The target is a four helix bundle protein from bacteria, and the sequence shown may be one domain of it. The binder is a nanobody, a single antibody domain that meets its target through three loops, CDR1, CDR2 and CDR3. Residues are numbered sequentially along each chain, not by an antibody scheme.

Target sequence: MGNFKDLKAWQHARKLAILSKGAIACLPESERYALADQWRRAAYSVALNIAEGASRRGIKDFRKYLDIARSSLHEVEAILDLVAALDYFRPEDLAQIHAVRQECARTVYGLLRRLPDGPRQPGR

Starting binder sequence: QVQLVESGGGSVQAGGSLRLSCAASGNVSDIQAFGWFRQAPGKEREGVAALNRDDGSTYYADSVKGRFTVSLDNAKNTVYLQMNSLKPEDTALYYCAAAAFFAPRLWSKLRPYGYWGQGTQVTVSA

Predicted complex (target, then binder):
């Protein structure tokens, strides 16, 4: 495992966290300790788990943390759909966050595929 | 990790012009939008103009539309507010602001802007 800052997956996750922080600030105060907190935790979890996995010595640990990051990326996707459905944002407001999330997901999958045991089959 | 420094404020007669500048430094690649806000004595801070860095779109309060122009020099990381046909009611402390996330319909709201300058005074005498 090398320097996690060189991983494209981490670079996308960092951008996702920054964009998410900005968007969270636009949520109403009623969501401060509810959806805003959930969103913040999910977005930060992506970056932090990629970094944690990259610092580990074993391939199994790296895979474990990448799977957690992937799960958090799914949670972010659900949150983006929810905040649009709740009329906190128009769909076009979220286009950049969606695109960055997708690139992060693509690069996390690419890392998982390159591990000696390979990624799990599609559909899992 | 973004610093914003305004300049160009001062006193002018009604009908005059001023150009405000806001130099951004630090992690400027994280900025998606710039905004100009103002606060007159006894009033709440209000949005004046904004610029979306990604596509160059600009937004203006109705009270300044046609008189003020926001622009960006990406090479210098400097945003400008050209203020023409100034009126006494434009007298205010003007703030530069920057946001990592930009939603067009929220261009004039304060909370999306995570970075703020210290402000520069504009005084327009009758």
């Amino acid at each position: 495992m090398g320097n996690f800052k060189d991983l494209k997956a981490w670079q996308h996750a960092r951008k996702l966290a920054i964009l998410s922080k900005g968007a969270i600030a636009c949520l109403p105060e009623s969501e401060r300790y509810a959806l805003a907190d959930q969103w913040r935790r999910a977005a930060y979890s992506v970056a932090l788990n990629i970094a944690e996995g990259a610092s580990r010595r074993g391939i199994k640990d790296f895979r474990k943390y990448l799977d957690i990051a992937r799960s958090s990326l799914h949670e972010v996707e659900a949150i983006l759909d929810l905040v649009a459905a709740l009329d906190y944002f128009r769909p076009e407001d979220l286009a950049q966050i969606h695109a960055v999330r997708q690139e992060c997901a693509r690069t996390v999958y690419g890392l998982l595929r390159r591990l000696p045991d390979g990624p799990r089959q599609p559909g899992r | 990790q973004v610093q914003l420094v305004e300049s160009g404020g001062g006193s002018v007669q009604a009908g005059g012009s001023l150009r405000l500048s806001c130099a951004a430094s630090g992690n400027v690649s994280d900025i998606q939008a710039f905004g100009w806000f103002r606060q007159a004595p006894g009033k709440e801070r209000e949005g004046v103009a904004a610029l979306n860095r990604d596509d160059g779109s600009t937004y203006y309060a109705d009270s300044v539309k046609g008189r003020f122009t926001v622009s960006l020099d990406n090479a210098k990381n400097t945003v400008y507010l050209q203020m023409n046909s100034l009126k006494p009611e434009d007298t205010a402390l003007y703030y530069c602001a920057a946001a990592a996330f930009f939603a067009p319909r929220l261009w004039s709201k304060l909370r999306p802007y995570g970075y703020w300058g210290q402000g520069t005074q504009v005084t327009v005498s009758a």

Everything here, structures and binding outcomes alike, comes from computation; nothing is measured in the laboratory.

The site on the target combines helical stretches (Arg14 to Leu19, Gly22 to Cys26, and Asp93 to Ile97) with loop residues Leu27 and Asp87 to Arg90. It offers a greasy surface, including Ile18, Ala23, Cys26, Phe89 and Ile97, edged by charged residues such as Arg14, Asp87, Arg90 and Asp93.

In the starting model, the binder's CDR3 covers most of this surface. Its Phe101 sits among target residues Gly22, Ala23, Cys26, Phe89, Asp93 and Ile97, while CDR1 adds polar contacts at the edge. We call the best design so far the template; each mutant is built on it and compared with it.

## Mutant 1: positions 30 and 32

The changes are Asp30 to Gly and Gln32 to Leu, both in CDR1. In the template, Asp30 forms a salt bridge with the target's Arg14, and Gln32 hydrogen-bonds to the target's Gln96.

Predicted binding of the binder after Asp30 to Gly and Gln32 to Leu is far worse than that of the template, which stays as it is. The model no longer settles on a dependable placement, so new contacts cannot be read. A likely reason is that glycine has no charge to offer Arg14 and leucine has no polar group to offer Gln96.

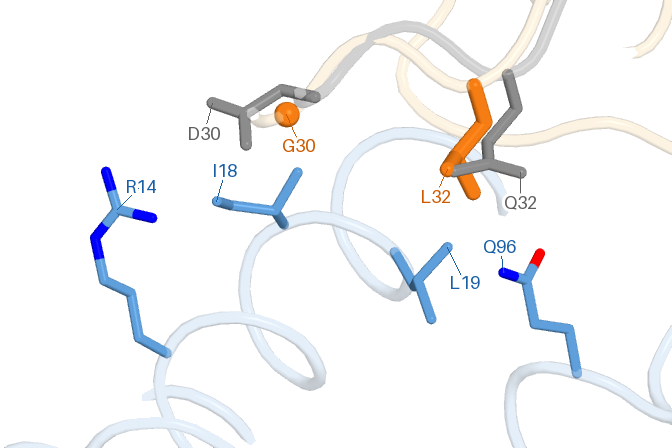
Close-up of Gln32 to Leu and Asp30 to Gly, with the old side chains in gray, the new ones in orange, and target residues Arg14, Ile18, Leu19 and Gln96 in blue. In every panel, a dashed line is a polar contact in that particular model; a bond that most other predictions lack is treated as absent in the text.

## Mutant 2: positions 104 and 112

Two CDR3 prolines change: Pro104 to Gly and Pro112 to Asp. Pro104 makes only marginal contact with the target's Asp93, whereas Pro112 rests against the target's Cys26.

With Pro104 to Gly and Pro112 to Asp, affinity for the target will probably decrease, and by a large margin. The template is kept. Again the predicted complex is too uncertain to yield contacts. One plausible factor is the negative charge that aspartate brings to a spot where a nonpolar side chain had met Cys26, though the pair does not separate the two changes.

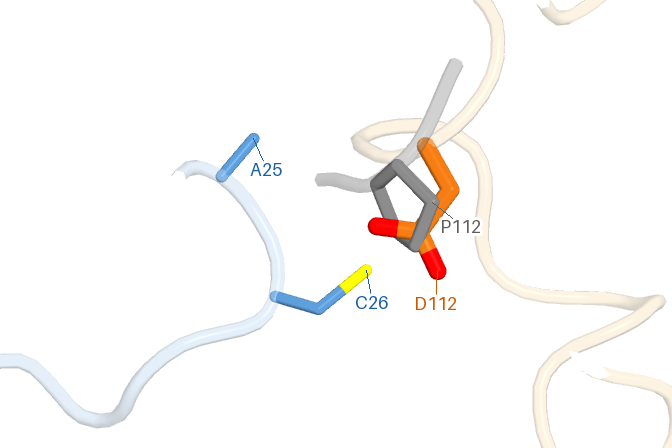
Close-up of Pro112 to Asp near target residues Ala25 and Cys26.

## Mutant 3: positions 104 and 111

The changes are Pro104 to Ala and Arg111 to Lys, both in CDR3. Pro104 still only grazes Asp93. Arg111 hydrogen-bonds through its side chain to the target's backbone at Ala25 and Leu27, and forms a salt bridge with the target's Glu29.

Binding to the target is what we assess for this mutant, and it is predicted to bind more strongly than the template. Both changes are carried forward. Ala104 keeps the same slight touch on Asp93. Lys111 retains the hydrogen bond to the backbone of Ala25 and also lies against that residue, but the links to Leu27 and Glu29 disappear. Lysine preserves the positive charge, yet these contacts do not explain the gain.

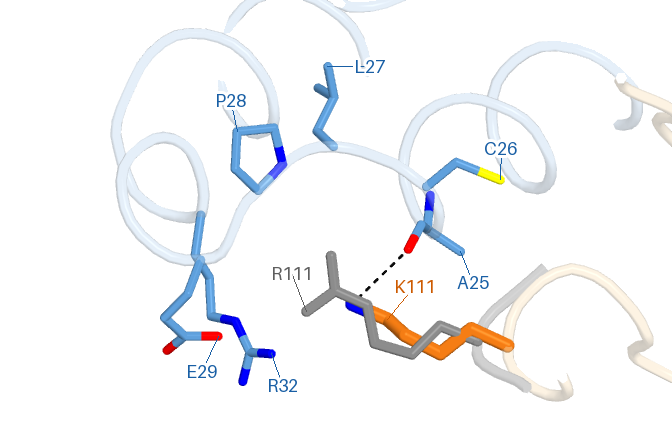
Close-up of Arg111 to Lys near target residues Ala25, Cys26, Leu27, Pro28, Glu29 and Arg32.

## Mutant 4: positions 32 and 112

Gln32 in CDR1 becomes Asn, and Pro112 in CDR3 becomes Ala. Gln32 hydrogen-bonds to the target's Gln96; Pro112 rests against Cys26.

If Gln32 to Asn and Pro112 to Ala are introduced into the binder, predicted binding to the target will improve. The template now takes both changes. Asn32 keeps the hydrogen bond to Gln96, plausibly because asparagine carries the same amide group on a shorter side chain. Ala112 has only a slight contact with Cys26, and the binder's Phe101 also leaves Cys26. Contacts are lost overall, so they do not account for the improvement.

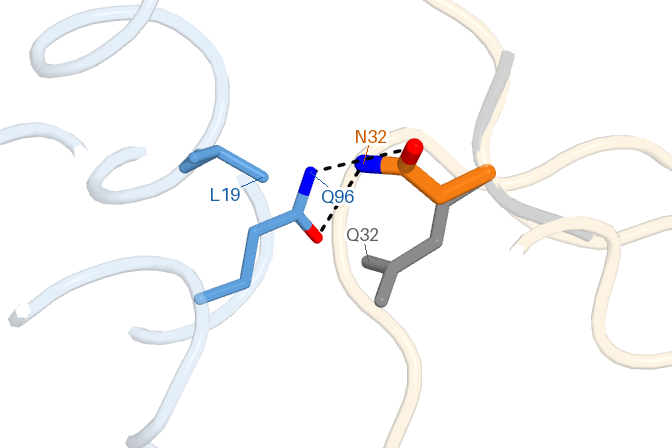
Close-up of Gln32 to Asn near target residues Leu19 and Gln96.

## Mutant 5: positions 101 and 103

The changes are Phe101 to Met and Ala103 to Ser, both in CDR3. Phe101 now lies against the target's Gly22, Ala23, Phe89, Asp93, Leu94 and Ile97. Ala103 sits against Asp93.

Predicted binding of the binder after these changes is far worse than that of the template, so neither is kept. No reliable arrangement of the complex emerges. Methionine is nonpolar but lacks the aromatic ring, which may matter in this pocket; serine's added polarity could contribute too.

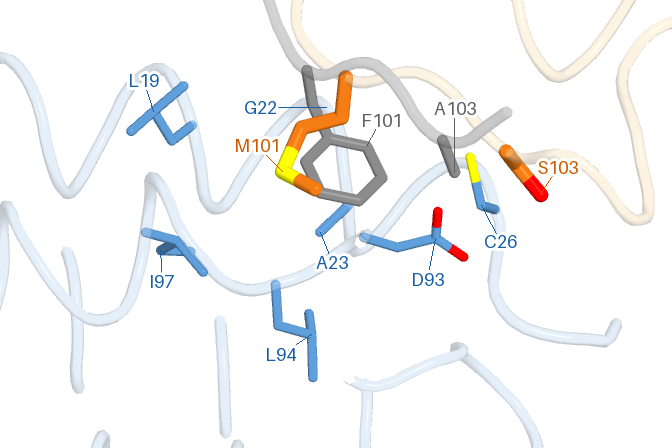
Close-up of Phe101 to Met and Ala103 to Ser near target residues Leu19, Gly22, Ala23, Cys26, Asp93, Leu94 and Ile97.

## Mutant 6: positions 100 and 101

Ala100 becomes Lys and Phe101 becomes Tyr. Ala100 is a small CDR3 residue lying against the target's Ile18, and its neighbor Phe101 fills the same greasy pocket as before.

With Ala100 to Lys and Phe101 to Tyr, affinity for the target will probably decrease sharply. The template is unchanged. The model gives no trustworthy pose from which to read contacts. Tyrosine keeps the ring but adds a polar hydroxyl, and lysine brings a charge next to Ile18; either could disturb a nonpolar surface.

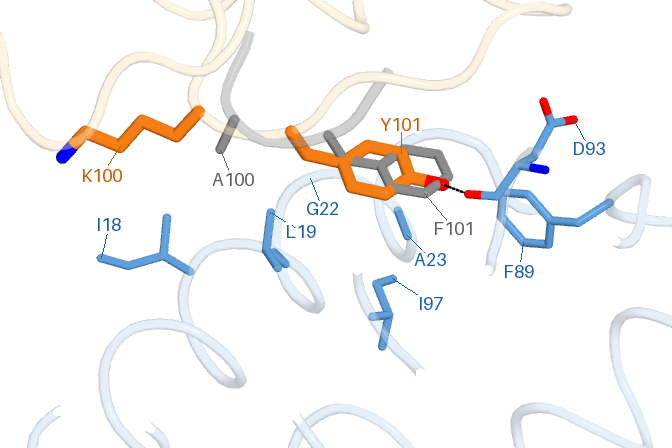
Close-up of Phe101 to Tyr and Ala100 to Lys near target residues Ile18, Leu19, Gly22, Ala23, Phe89, Asp93 and Ile97.

## Mutant 7: positions 30 and 100

The changes are Asp30 to Glu in CDR1 and Ala100 to Pro in CDR3. Asp30 forms its salt bridge with Arg14 and also touches Ile18, the same target residue that Ala100 meets.

When we assess binding to the target, this mutant is predicted to bind far less strongly than the template, and both changes are dropped. Yet Glu30 keeps the salt bridge and the contact with Ile18. Pro100 still meets Ile18 and adds Gly22, while the binder's Ala103 gains Phe89. The contacts therefore offer no explanation for the loss.

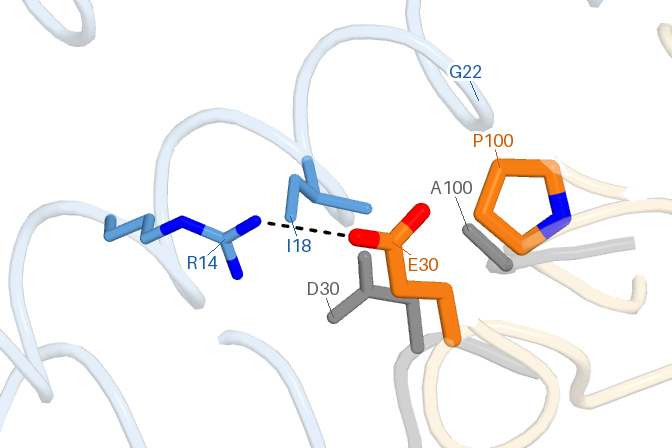
Close-up of Asp30 to Glu and Ala100 to Pro near target residues Arg14, Ile18 and Gly22.

## Mutant 8: positions 54 and 103

Asp54 in CDR2 becomes Asn, and Ala103 in CDR3 becomes Pro. Asp54 has no lasting contact with the target; Ala103 lies against Asp93.

If Asp54 to Asn and Ala103 to Pro are introduced into the binder, binding to the target is expected to improve. Both changes join the template. Asn54 just reaches Gln96. Pro103 trades Asp93 for Cys26 and Phe89, while the binder's Arg105 loses its hydrogen bond to the backbone of Tyr88. Proline's larger nonpolar surface, set against Cys26 and Phe89, may help, but the contribution of Asn54 is not isolated.

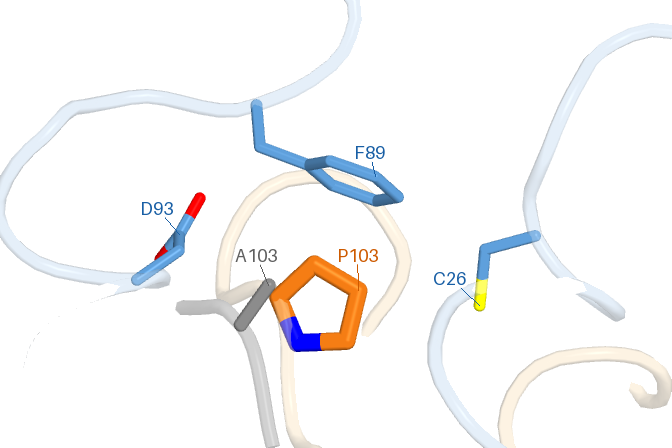
Close-up of Ala103 to Pro near target residues Cys26, Phe89 and Asp93.

## Mutant 9: positions 52 and 109

The changes are Asn52 to Asp in CDR2 and Lys109 to Glu in CDR3. Neither original residue has a steady contact with the target.

Predicted binding of the binder after these changes is on par with that of the template, which is kept as it stands. Asp52 and Glu109 also make no steady contact. This fits the outcome: both positions seem to lie outside the working interface, even when charge changes.

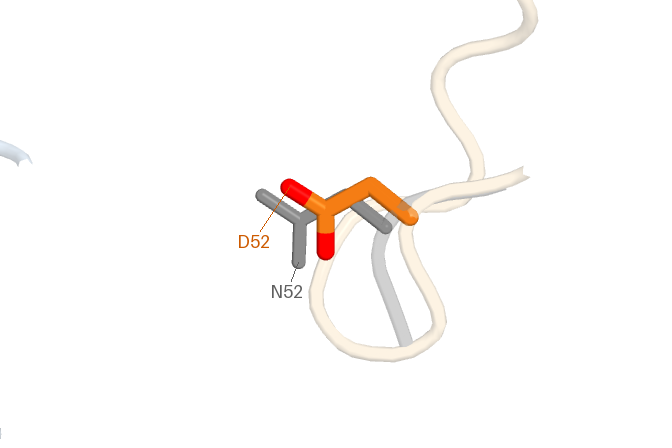
Close-up of Asn52 to Asp, where no target residue is close enough to be drawn.

## Mutant 10: positions 101 and 102

Two neighboring CDR3 aromatics change: Phe101 to Leu and Phe102 to Leu. Phe101 spans Gly22, Ala23, Phe89, Asp93, Leu94 and Ile97 on the target, while Phe102 only brushes Asp93.

With both leucines in place, affinity for the target will probably decrease by a large margin. The template does not change. Leu101 holds on to Ala23 and Ile97 alone, and Leu102 keeps the faint contact with Asp93. Asn54 gains a hydrogen bond to Gln96. Leucine is nonpolar but smaller than phenylalanine and has no ring, so the emptier pocket is a likely cause.

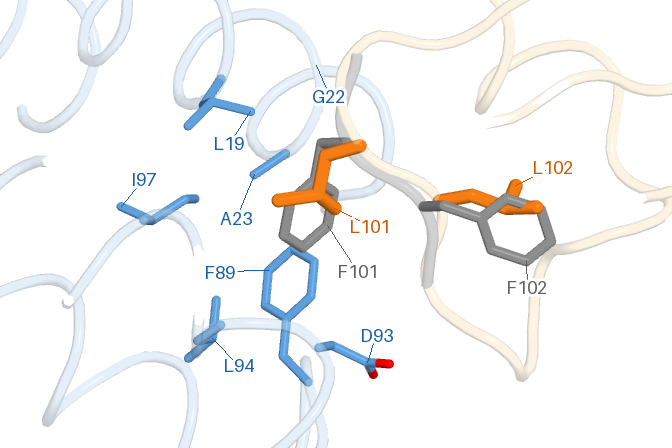
Close-up of Phe101 to Leu and Phe102 to Leu near target residues Leu19, Gly22, Ala23, Phe89, Asp93, Leu94 and Ile97.

## Mutant 11: positions 105 and 106

The changes are Arg105 to Ala and Leu106 to Asn, in CDR3. Arg105 forms a salt bridge with the target's Asp87, hydrogen-bonds to that residue's backbone, and lies along Arg90 despite the like charge. Leu106 covers Cys26.

Assessed for binding to the target, this mutant is predicted to bind far less strongly than the template, which remains in place. Ala105 only grazes Asp93, Asn106 stays against Cys26, and Lys111 gains Ala25. The missing positive charge opposite Asp87 is a reasonable suspect, although asparagine's polarity beside Cys26 may also count.

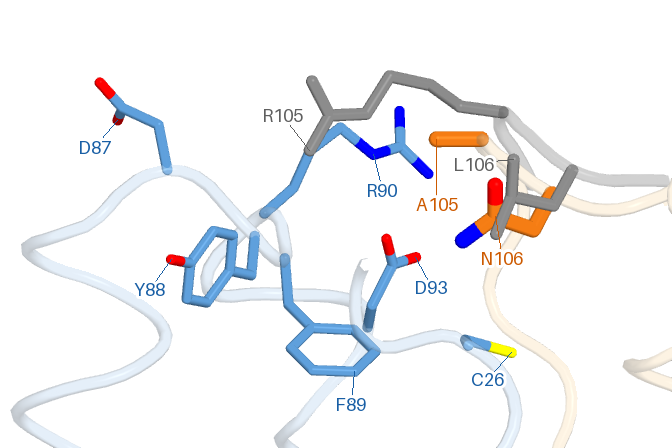
Close-up of Arg105 to Ala and Leu106 to Asn near target residues Cys26, Asp87, Tyr88, Phe89, Arg90 and Asp93.

## Mutant 12: positions 32 and 102

Asn32 in CDR1 becomes Asp, and Phe102 in CDR3 becomes Trp. Asn32 hydrogen-bonds to Gln96, and Phe102 barely meets Asp93.

If Asn32 to Asp and Phe102 to Trp are introduced into the binder, binding to the target is predicted to weaken greatly. Neither change is kept. Asp32 still hydrogen-bonds to Gln96, but Trp102 has no steady contact. Elsewhere, Phe101 gains Leu19 and loses Asp93 and Leu94, Pro103 leaves Cys26, and Arg105 forms a salt bridge with Asp93. The disturbed CDR3 contacts fit a loss, but do not show which change causes it.

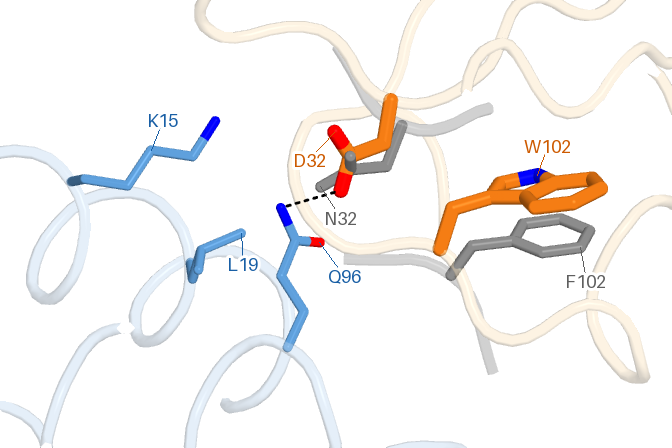
Close-up of Asn32 to Asp and Phe102 to Trp near target residues Lys15, Leu19 and Gln96.

## Mutant 13: positions 101 and 112

The changes are Phe101 to Met and Ala112 to Leu, both in CDR3. Phe101 fills the pocket between Gly22 and Ile97; Ala112 has a slight contact with Cys26.

Predicted binding of the binder after these changes is far worse than that of the template, so the template stands. Met101 retains only Ala23 and Ile97. Leu112 does gain a firmer contact with Cys26, but Lys111 loses its own. Arg105 swaps its links to Asp87 for a salt bridge with Asp93 and a hydrogen bond to the backbone of Tyr88. The loss of the aromatic ring at 101 probably contributes.

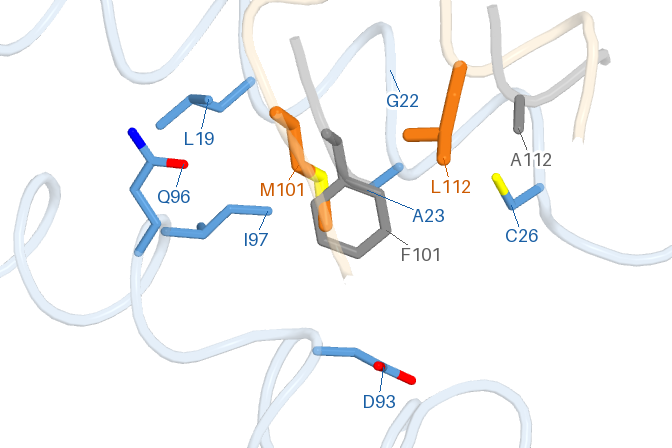
Close-up of Phe101 to Met and Ala112 to Leu near target residues Leu19, Gly22, Ala23, Cys26, Asp93, Gln96 and Ile97.

## Mutant 14: positions 105 and 106

Arg105 becomes Asp and Leu106 becomes Asn. As before, Arg105 pairs with Asp87 and lies along Arg90, while Leu106 covers Cys26.

With Arg105 to Asp and Leu106 to Asn, affinity for the target will probably decrease, again by a large margin. The template is retained. The predicted placement is too unsure for contacts to be read. Aspartate reverses the charge at 105, so repulsion from the target's Asp87 is a plausible reason.

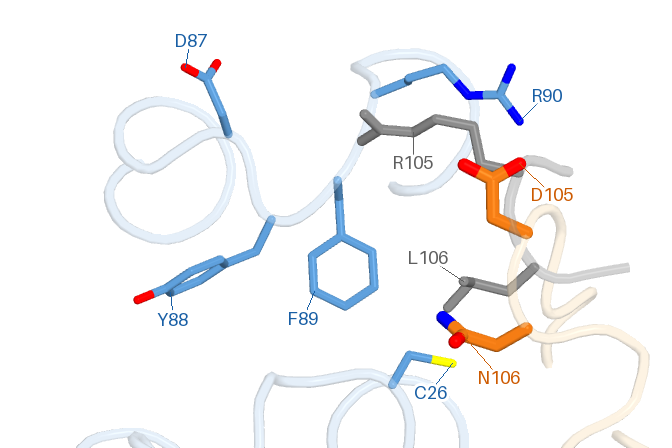
Close-up of Arg105 to Asp and Leu106 to Asn near target residues Cys26, Asp87, Tyr88, Phe89 and Arg90.

## Mutant 15: positions 102 and 106

The changes are Phe102 to Leu and Leu106 to Thr, in CDR3. Phe102 has its faint contact with Asp93, and Leu106 lies against Cys26.

Judged on binding to the target, this mutant is predicted to bind less strongly than the template; neither change is adopted. Leu102 keeps the faint contact, but Thr106 now scarcely reaches Cys26, and Lys111 loses Cys26 as well. Arg105 is no longer close to Arg90. Threonine is smaller and more polar than leucine, which may explain the weaker hold on Cys26.

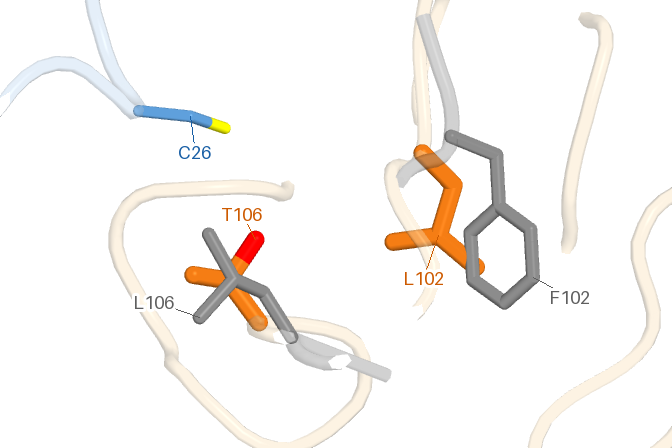
Close-up of Leu106 to Thr and Phe102 to Leu near target residue Cys26.

## The final design

The best design overall is the template left by mutant 8. It carries Gln32 to Asn, Asp54 to Asn, Ala103 to Pro, Pro104 to Ala, Arg111 to Lys and Pro112 to Ala, and its predicted binding is far better than that of the starting design.

Final binder sequence: QVQLVESGGGSVQAGGSLRLSCAASGNVSDINAFGWFRQAPGKEREGVAALNRNDGSTYYADSVKGRFTVSLDNAKNTVYLQMNSLKPEDTALYYCAAAAFFPARLWSKLKAYGYWGQGTQVTVSA

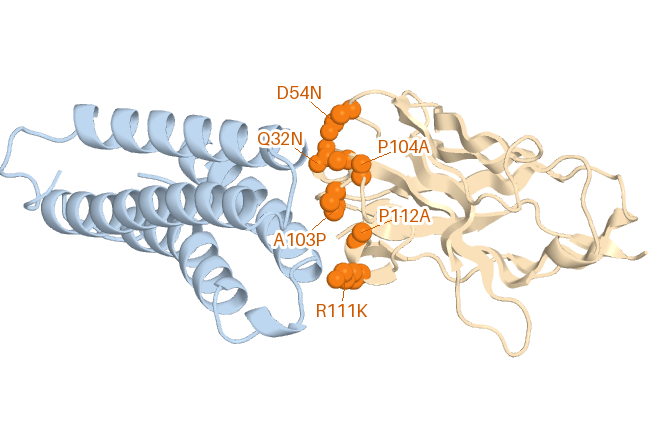
The whole final complex, with the target in pale blue, the binder in pale orange, and the side chains that differ from the start shown as orange spheres.

## What this target wants from a binder

The predictions favor a nonpolar CDR3 center with charged and polar contacts around it. Position 101 carries the center and favors phenylalanine: leucine, methionine and tyrosine all come out far worse, though always beside a second change. Next to it, proline at 103 and leucine at 106 suit the greasy patch around Cys26 and Phe89; polar replacements at 106 fare badly in every pair tried.

At the edge, position 105 favors a positive side chain facing the target's Asp87, and removing or reversing that charge is best avoided. Position 30 favors aspartate, opposite Arg14. Glutamate keeps that salt bridge, yet its pair with Pro100 does far worse for reasons the contacts do not show. Position 32 favors a neutral amide that can reach Gln96, and asparagine serves well.

Lysine at 111 and alanine at 112 belong to the best design, but their separate contributions remain unknown. Small alanine at 100 is the safer choice, since lysine and proline both appear in much weaker pairs. Positions 52 and 109 tolerate change, but offer little leverage.